User: The target is a DUF6252 family protein from Pedobacter: NGEVWLPKGGLLDQKLDLTYDPTYAGGSFGIFANRLLSSEDKMKLSIGLTGVNKTGTYYFNNNGVIYRNSKSDCYYFENRIVSGSLTITKLDLINKFISGTFEFKLEKSGCPIINATQGRFDLKIE

The starting nanobody, numbered sequentially along its chain, is: DVQLVESGGGLVQAGGSLRLSCAASGFTRKVYKEYWGRQAPGKGREWVSGIDLGFDIIAYASSVKGRFTISRDNAKNTLYLQMNNLKPEDTALYYCVKSTRILPGGFRPPDGYGYWGQGTQVTVSS

Predicted structure:
């Protein structure tokens, strides 16, 4: 199972979904993380990339990272990425595993900066 | 096999209402996005309204905002589009789309991606 580390706290109880289709868009890759921080505080994160056909570093386009925390009205959607990349460190299509790291920074006027520096995943491709 | 079956189309006078349904079966993977699109005769496809199931967010095209309402019945595995105050320019083949892939893009997944229904015809007379 994969784990996602975000700027607040090191809780490792979140579930992470991963999809990868080597036959679409040069290799479509996506991660969705849904983490319950408390009964009323939920974090949701989506990362999406195209052209992922080998190990290496991929830079997010304008809509490659979507983030929301239920405690605020701030929804980081469309054109919120200041910087960010995802590095594929293992892409094993025979055993259907994919591993890597990611980092990103999101900004939205009137909302907190979201800064992820230690994202990791090691997941079976479904 | 995945099947999407639309129903509820028909002929209606301008100002009238219709409710479209999209019954889904056969999915073995999690669905992340669902939407209604439409295609008028001789025109390209137009995204109408969608649900991002991961973020629980609903969006509408500006041309239908305030008149159309998208909703789901989880027990029936059915997506709906309530269309009120219909206009002749709403005449089109309406189809539903569901995606089991996590992709870049906020409310609007890439065109032509996902599982598609056959569509149901809506014709609005003046």
């Amino acid at each position: 199972n994969g784990e996602v580390w975000l700027p607040k706290g090191g809780l490792l109880d979140q579930k992470l979904d991963l999809t990868y289709d080597p036959t679409y868009a040069g290799g479509s890759f996506g991660i969705f993380a849904n983490r319950l921080l408390s009964s009323e505080d939920k974090m949701k994160l989506s990362i999406g990339l195209t052209g992922v056909n080998k190990t290496g570093t991929y830079y997010f386009n304008n809509n490659g990272v979507i983030y929301r925390n239920s405690k605020s009205d701030c929804y980081y959607f469309e054109n919120r990425i200041v910087s960010g990349s995802l590095t594929i460190t293992k892409l094993d299509l025979i055993n259907k595993f994919i591993s890597g790291t990611f980092e990103f920074k999101l900004e939205k006027s009137g909302c907190p900066i979201i800064n992820a520096t230690q994202g990791r995943f090691d997941l079976k491709i479904e | 096999d995945v099947q999407l079956v639309e129903s509820g189309g028909g002929l209606v006078q301008a100002g009238g209402s219709l409710r479209l349904s999209c019954a889904a079966s056969g999915f073995t993977r999690k669905v992340y996005k669902e939407y209604w699109g439409r295609q008028a005769p001789g025109k390209g496809r137009e995204w109408v309204s969608g649900i991002d199931l991961g973020f629980d967010i609903i969006a509408y095209a500006s041309s239908v905002k305030g008149r159309f309402t998208i909703s789901r019945d989880n027990a029936k595995n059915t997506l709906y589009l309530q269309m009120n105050n219909l206009k002749p320019e709403d005449t089109a083949l309406y189809y539903c789309v569901k995606s089991t892939r996590i992709l870049p893009g906020g409310f609007r997944p890439p065109d032509g991606y996902g599982y598609w229904g056959q569509g149901t015809q809506v014709t609005v007379s003046s």

Reply: Every structure and binding outcome here is a computed prediction, not a measurement.

User: Does the first trial, I102V with G106Y, make the nanobody a better binder?

Reply: No, it is predicted to be a worse one. V102 keeps isoleucine's backbone hydrogen bond to target T19 and its packing on T19, G30, I31 and F32, but no longer reaches D17. Y106 gains contact with target N63, while binder G105 loses its backbone hydrogen bond to that residue. Either mutation could be responsible, and neither is kept.

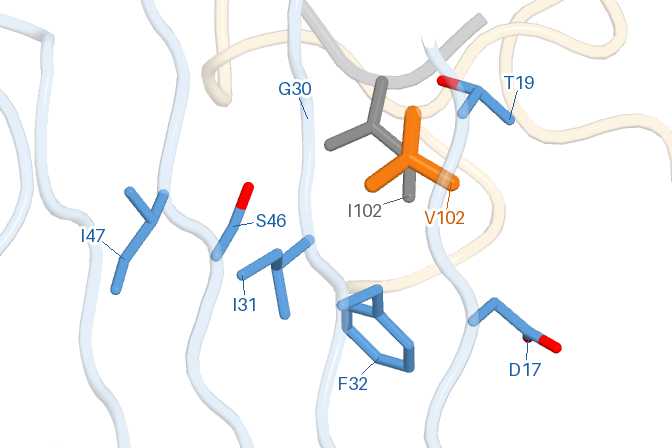
I102V, with the old side chain gray, the new one orange, and target residues including D17, T19 and F32 blue. In every panel, a dashed line is a polar contact in that particular model; only those that persist from model to model count as bonds in the text.

User: Should I102F alone bind worse than the running best?

Reply: Yes, it is expected to bind worse, so it is dropped. Phenylalanine touches only target F32, and the backbone hydrogen bonds to target T19 and N63 disappear. The ring probably cannot settle against the strands as isoleucine does.

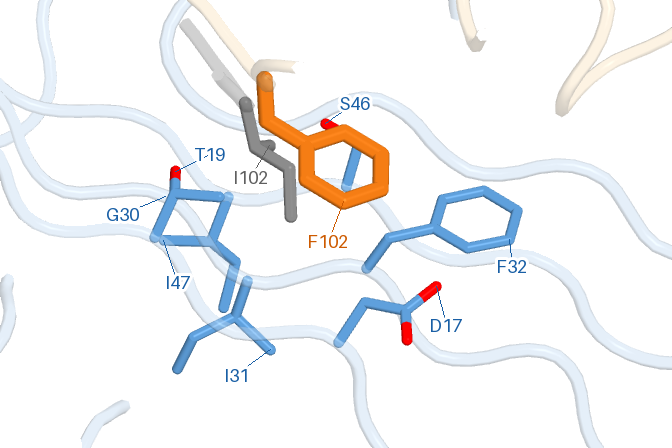
I102F beside target T19, G30, I31 and F32.

User: Is it correct that G54Q, I102T, P104V and D111R together outperform the running best?

Reply: No, they underperform by a large predicted margin and are discarded. The variant has no reliable modelled placement, so its contacts are unknown. The original I102 and P104 pack around target F32 and G48, and disturbing both may be costly, but no single mutation can be blamed.

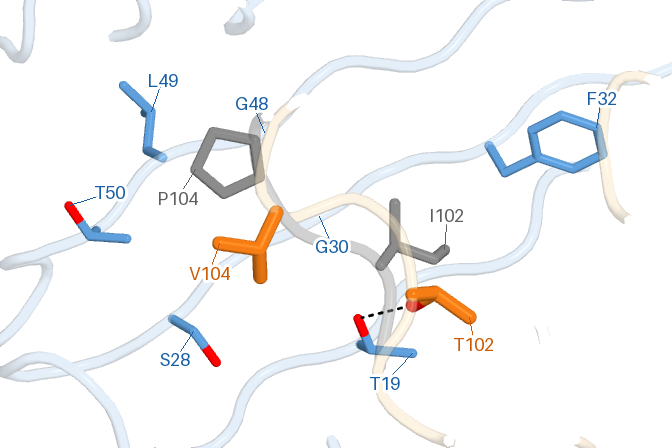
I102T and P104V near target T19, F32, G48 and T50.

User: Does D56G leave the target bound more firmly?

Reply: No, about as firmly in the prediction, so D56 stays. Glycine gives up a salt bridge to target K44, while target F77 trades contact with binder F107 for F55 and I57. The salt bridge seems dispensable, or the repacking offsets its loss.

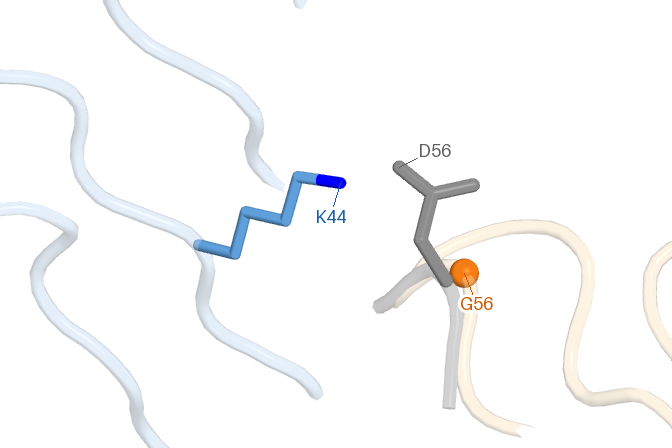
D56G beside target K44.

User: Will the target be bound less tightly after I57T, I102V, P104L and G106A?

Reply: Yes, predicted binding is weaker, and the starting design stands. V102 loses target D17 and T19, including the backbone hydrogen bond. L104 keeps target G48 but loses proline's contacts with L49 and T50, and binder G105 again loses its bond to target N63. T57 still meets target Y75. A looser CDR3 loop is a plausible cause.

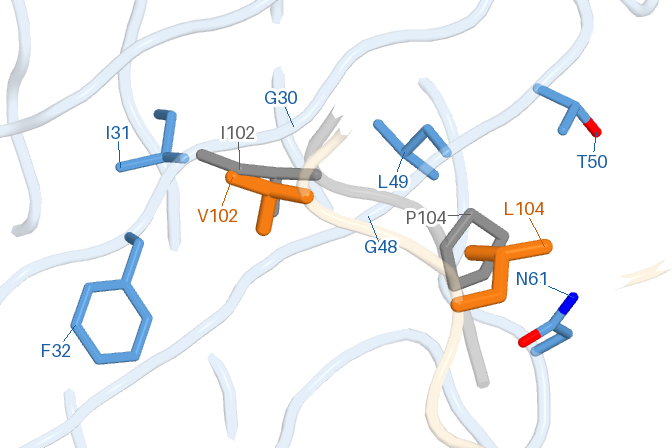
I102V and P104L near target F32, G48, L49 and T50.

User: Do R29N, F55Y, I102S and F107I make a better binder?

Reply: No, a far worse one by prediction, and none is kept. They replace a hydrogen bond donor to the backbone of target E126 and nonpolar side chains that cover target F32, I66 and F77. No trustworthy bound structure emerges to show which change matters.

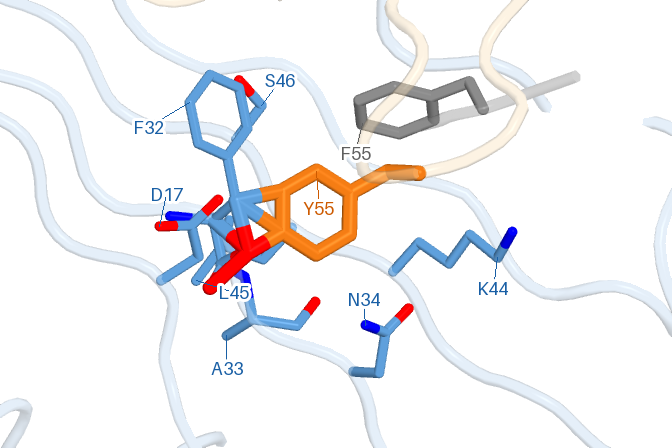
F55Y near target F32, K44, L45 and S46.

User: Should the G54Y variant bind worse than the running best?

Reply: Yes, it is modelled as worse, so glycine stays. Tyrosine preserves the backbone hydrogen bond to target K44, packs against F32 and K44, and bonds to the backbone of A33. These added contacts do not explain the decline; perhaps the bulky ring strains the CDR2 turn.

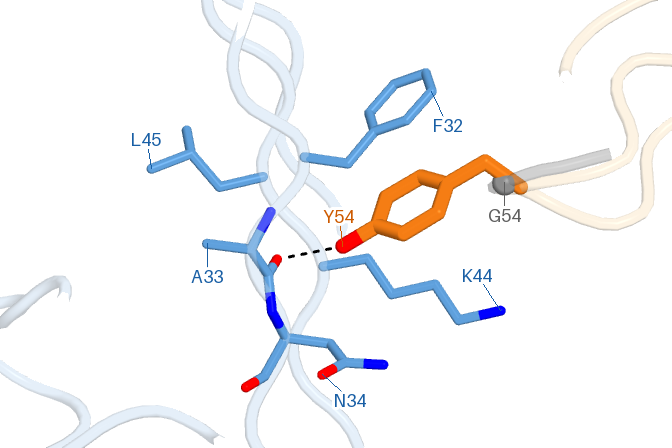
G54Y beside target F32, A33 and K44.

User: Is it fair to say that F55V outperforms the running best?

Reply: No, predicted performance is on par, and it is not adopted. Valine holds target F32, K44, I66 and R68 but lets go of L45, S46 and Y67, and binder G54 loses its hydrogen bond. New contacts may compensate, including a backbone hydrogen bond between binder D56 and target R68.

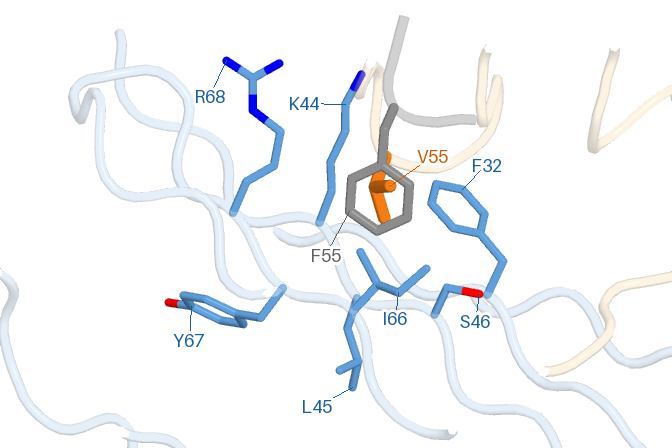
F55V among target F32, K44, I66 and R68.

User: Does pairing G54Y with P104D hold the target more firmly?

Reply: No, less firmly in the prediction, so both are dropped. Y54 adds hydrogen bonds to target A33, N34 and L45, but D104 leaves proline's patch on target G48, L49 and T50 for N63. Binder Y32 also loses target D17, and binder F55 loses target F32. The new bonds apparently cannot make up for this.

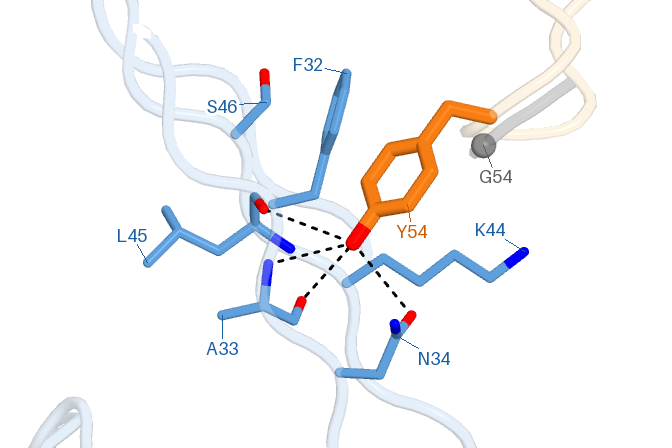
G54Y near target F32, A33, N34 and L45.

User: Will binding be less tight after L103D and D111E?

Reply: No, it is expected to be about equally tight, leaving the running best unchanged. D103 gives up leucine's packing on target Y24, which binder R101 now contacts, and E111 only grazes Y24, as aspartate does. Leucine therefore seems inessential at 103.

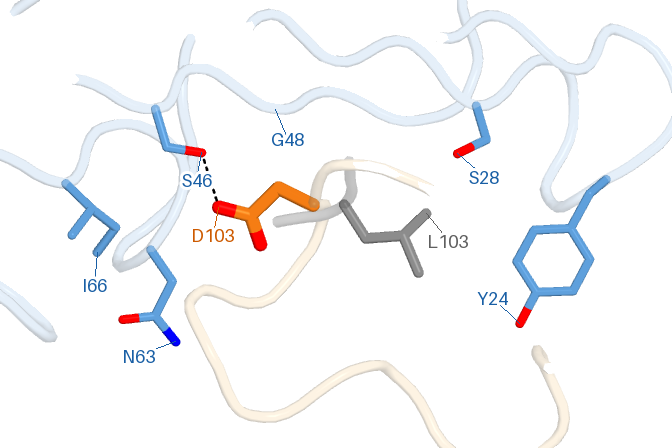
L103D near target Y24 and S28.

User: Does R101L make the nanobody a better binder?

Reply: Yes, it is predicted to, and this becomes the running best. Leucine loses arginine's salt bridge to target D21 but still packs there, and binder P110 gains contact with target Y24. A salt bridge must repay the cost of stripping water from its charges, so a compact nonpolar side chain may be the better bargain here.

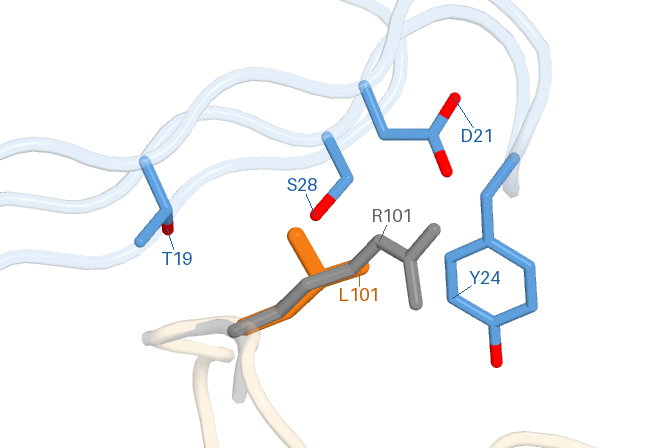
R101L beside target T19, D21 and Y24.

User: Should adding F55W and L103I weaken binding?

Reply: No, predicted binding improves, and both join R101L in the running best. Tryptophan retains all of phenylalanine's partners, extends to target F77 and forms a hydrogen bond to S46. I103 loses leucine's contact with target Y24, binder P104 shifts from target T50 toward S46 and I47, and binder G105 loses its hydrogen bond. The larger ring with its NH donor is a plausible source of the gain, though it is not tested alone.

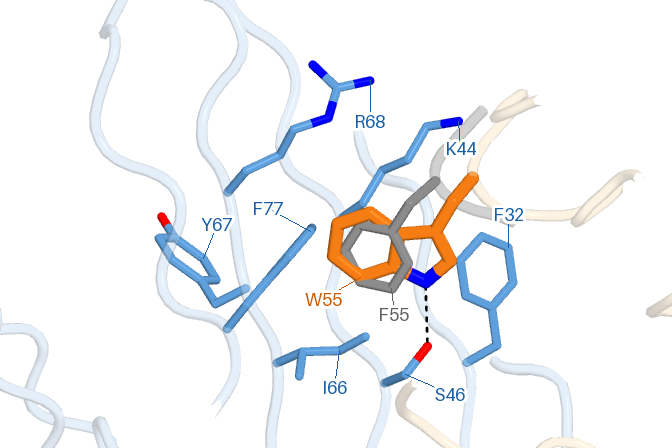
F55W among target F32, S46, I66 and F77.

User: Is it correct that G54N, W55F, P110V and D111G outperform that design?

Reply: No, they are predicted to underperform and are set aside. N54 gains target F32, while F55 loses the hydrogen bond to target S46 and makes a backbone one to R68. V110 and G111 both lose touch with target Y24. The losses at either site could account for the result.

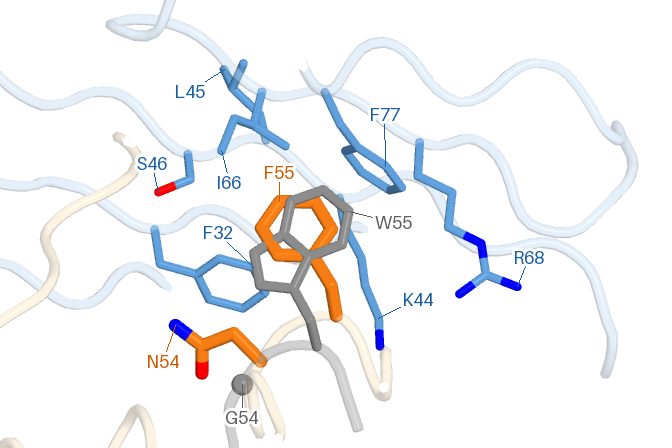
W55F and G54N near target F32, K44, S46 and R68.

User: Does G106S leave the target more firmly bound?

Reply: No, modelled binding is about as firm, so the running best stands. Neither glycine nor serine makes lasting contact with the target here, which fits the neutral outcome.

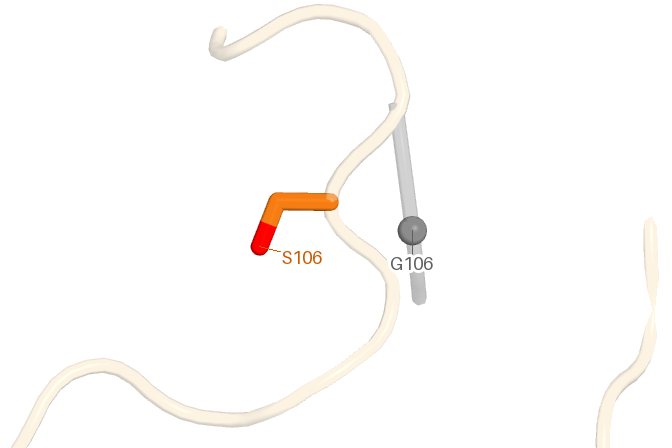
G106S, with no target residue close enough to be drawn.

User: Will the target be held less tightly after I57F and I102V?

Reply: Yes, far less tightly by prediction, and both are rejected. F57 rests against target F77, which isoleucine only brushes, but V102 loses target D17 and L18, and binder Y32 loses target T19. Shortening 102 probably loosens the hold on that strand, although F57 may share the blame.

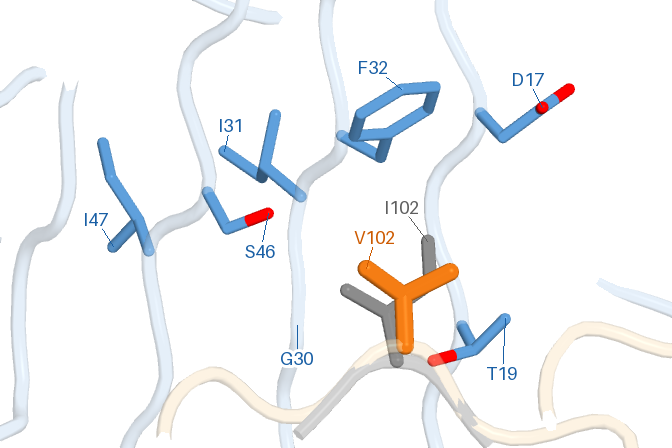
I102V beside target D17, T19, I31 and F32.

User: Do G54N, I57L, G106S and P109S make a better binder?

Reply: Yes, the prediction improves, making this the running best. N54 adds packing on target F32 while keeping the backbone bond to K44, and L57 settles against target F77. Neither serine makes steady contact. The gain comes despite lost packing on target L18 and Y24 by binder I102 and P110, respectively, and binder K30 approaching the like charge of target K15. The new CDR2 packing may be responsible, but no variant isolates it.

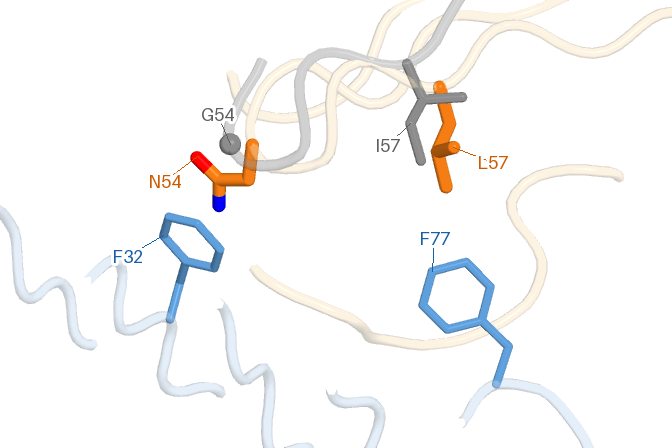
G54N and I57L with target F32 and F77.

User: Should I102Y with Y113V bind worse than the running best?

Reply: Yes, it is expected to bind far worse, and neither is kept. Y102 retains target F32 and the backbone bond to T19, and gains a hydrogen bond to S46, but abandons the packing on D17, T19, G30 and I31. V113 still meets target Y24, so the change at 102 is the likelier cause.

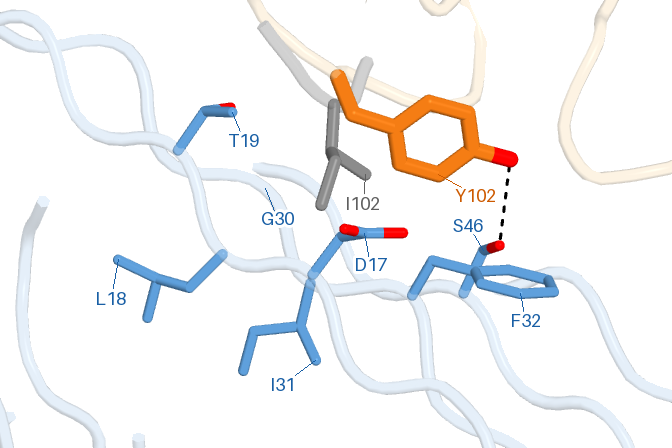
I102Y near target D17, T19, F32 and S46.

User: Which design is best overall, and what does this target want?

Reply: The best carries G54N, F55W, I57L, R101L, L103I, G106S and P109S, and is predicted to bind far better than the start, with a confidently modelled interface: DVQLVESGGGLVQAGGSLRLSCAASGFTRKVYKEYWGRQAPGKGREWVSGIDLNWDLIAYASSVKGRFTISRDNAKNTLYLQMNNLKPEDTALYYCVKSTLIIPGSFRSPDGYGYWGQGTQVTVSS

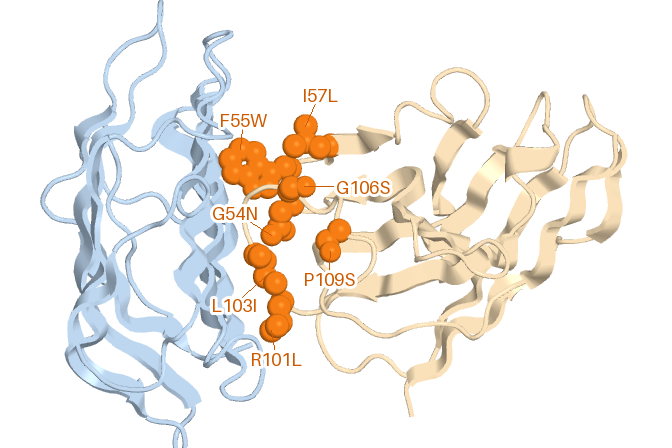
The final complex, with the target pale blue, the binder pale orange and side chains that differ from the start as orange spheres.

The predictions favor well-fitted nonpolar side chains against the target's strands, centered on binder positions 102 and 55. Isoleucine at 102 spans target D17, T19 and G30 through F32. Tryptophan at 55 covers the patch around target F32, S46 and I66, although valine there matches phenylalanine.

Around them, the predictions favor leucine over arginine at 101, the only gain traced to a single mutation. The best design also has asparagine at 54 against target F32, leucine at 57 against target F77 and proline at 104 near target G48, with binder K30 and Y32 making polar contacts to target D17.

They argue against tyrosine at 54 and against replacing I102, since every variant with a smaller, polar or aromatic residue there fares worse. Replacing P104 also looks risky, though it is only tried alongside other mutations.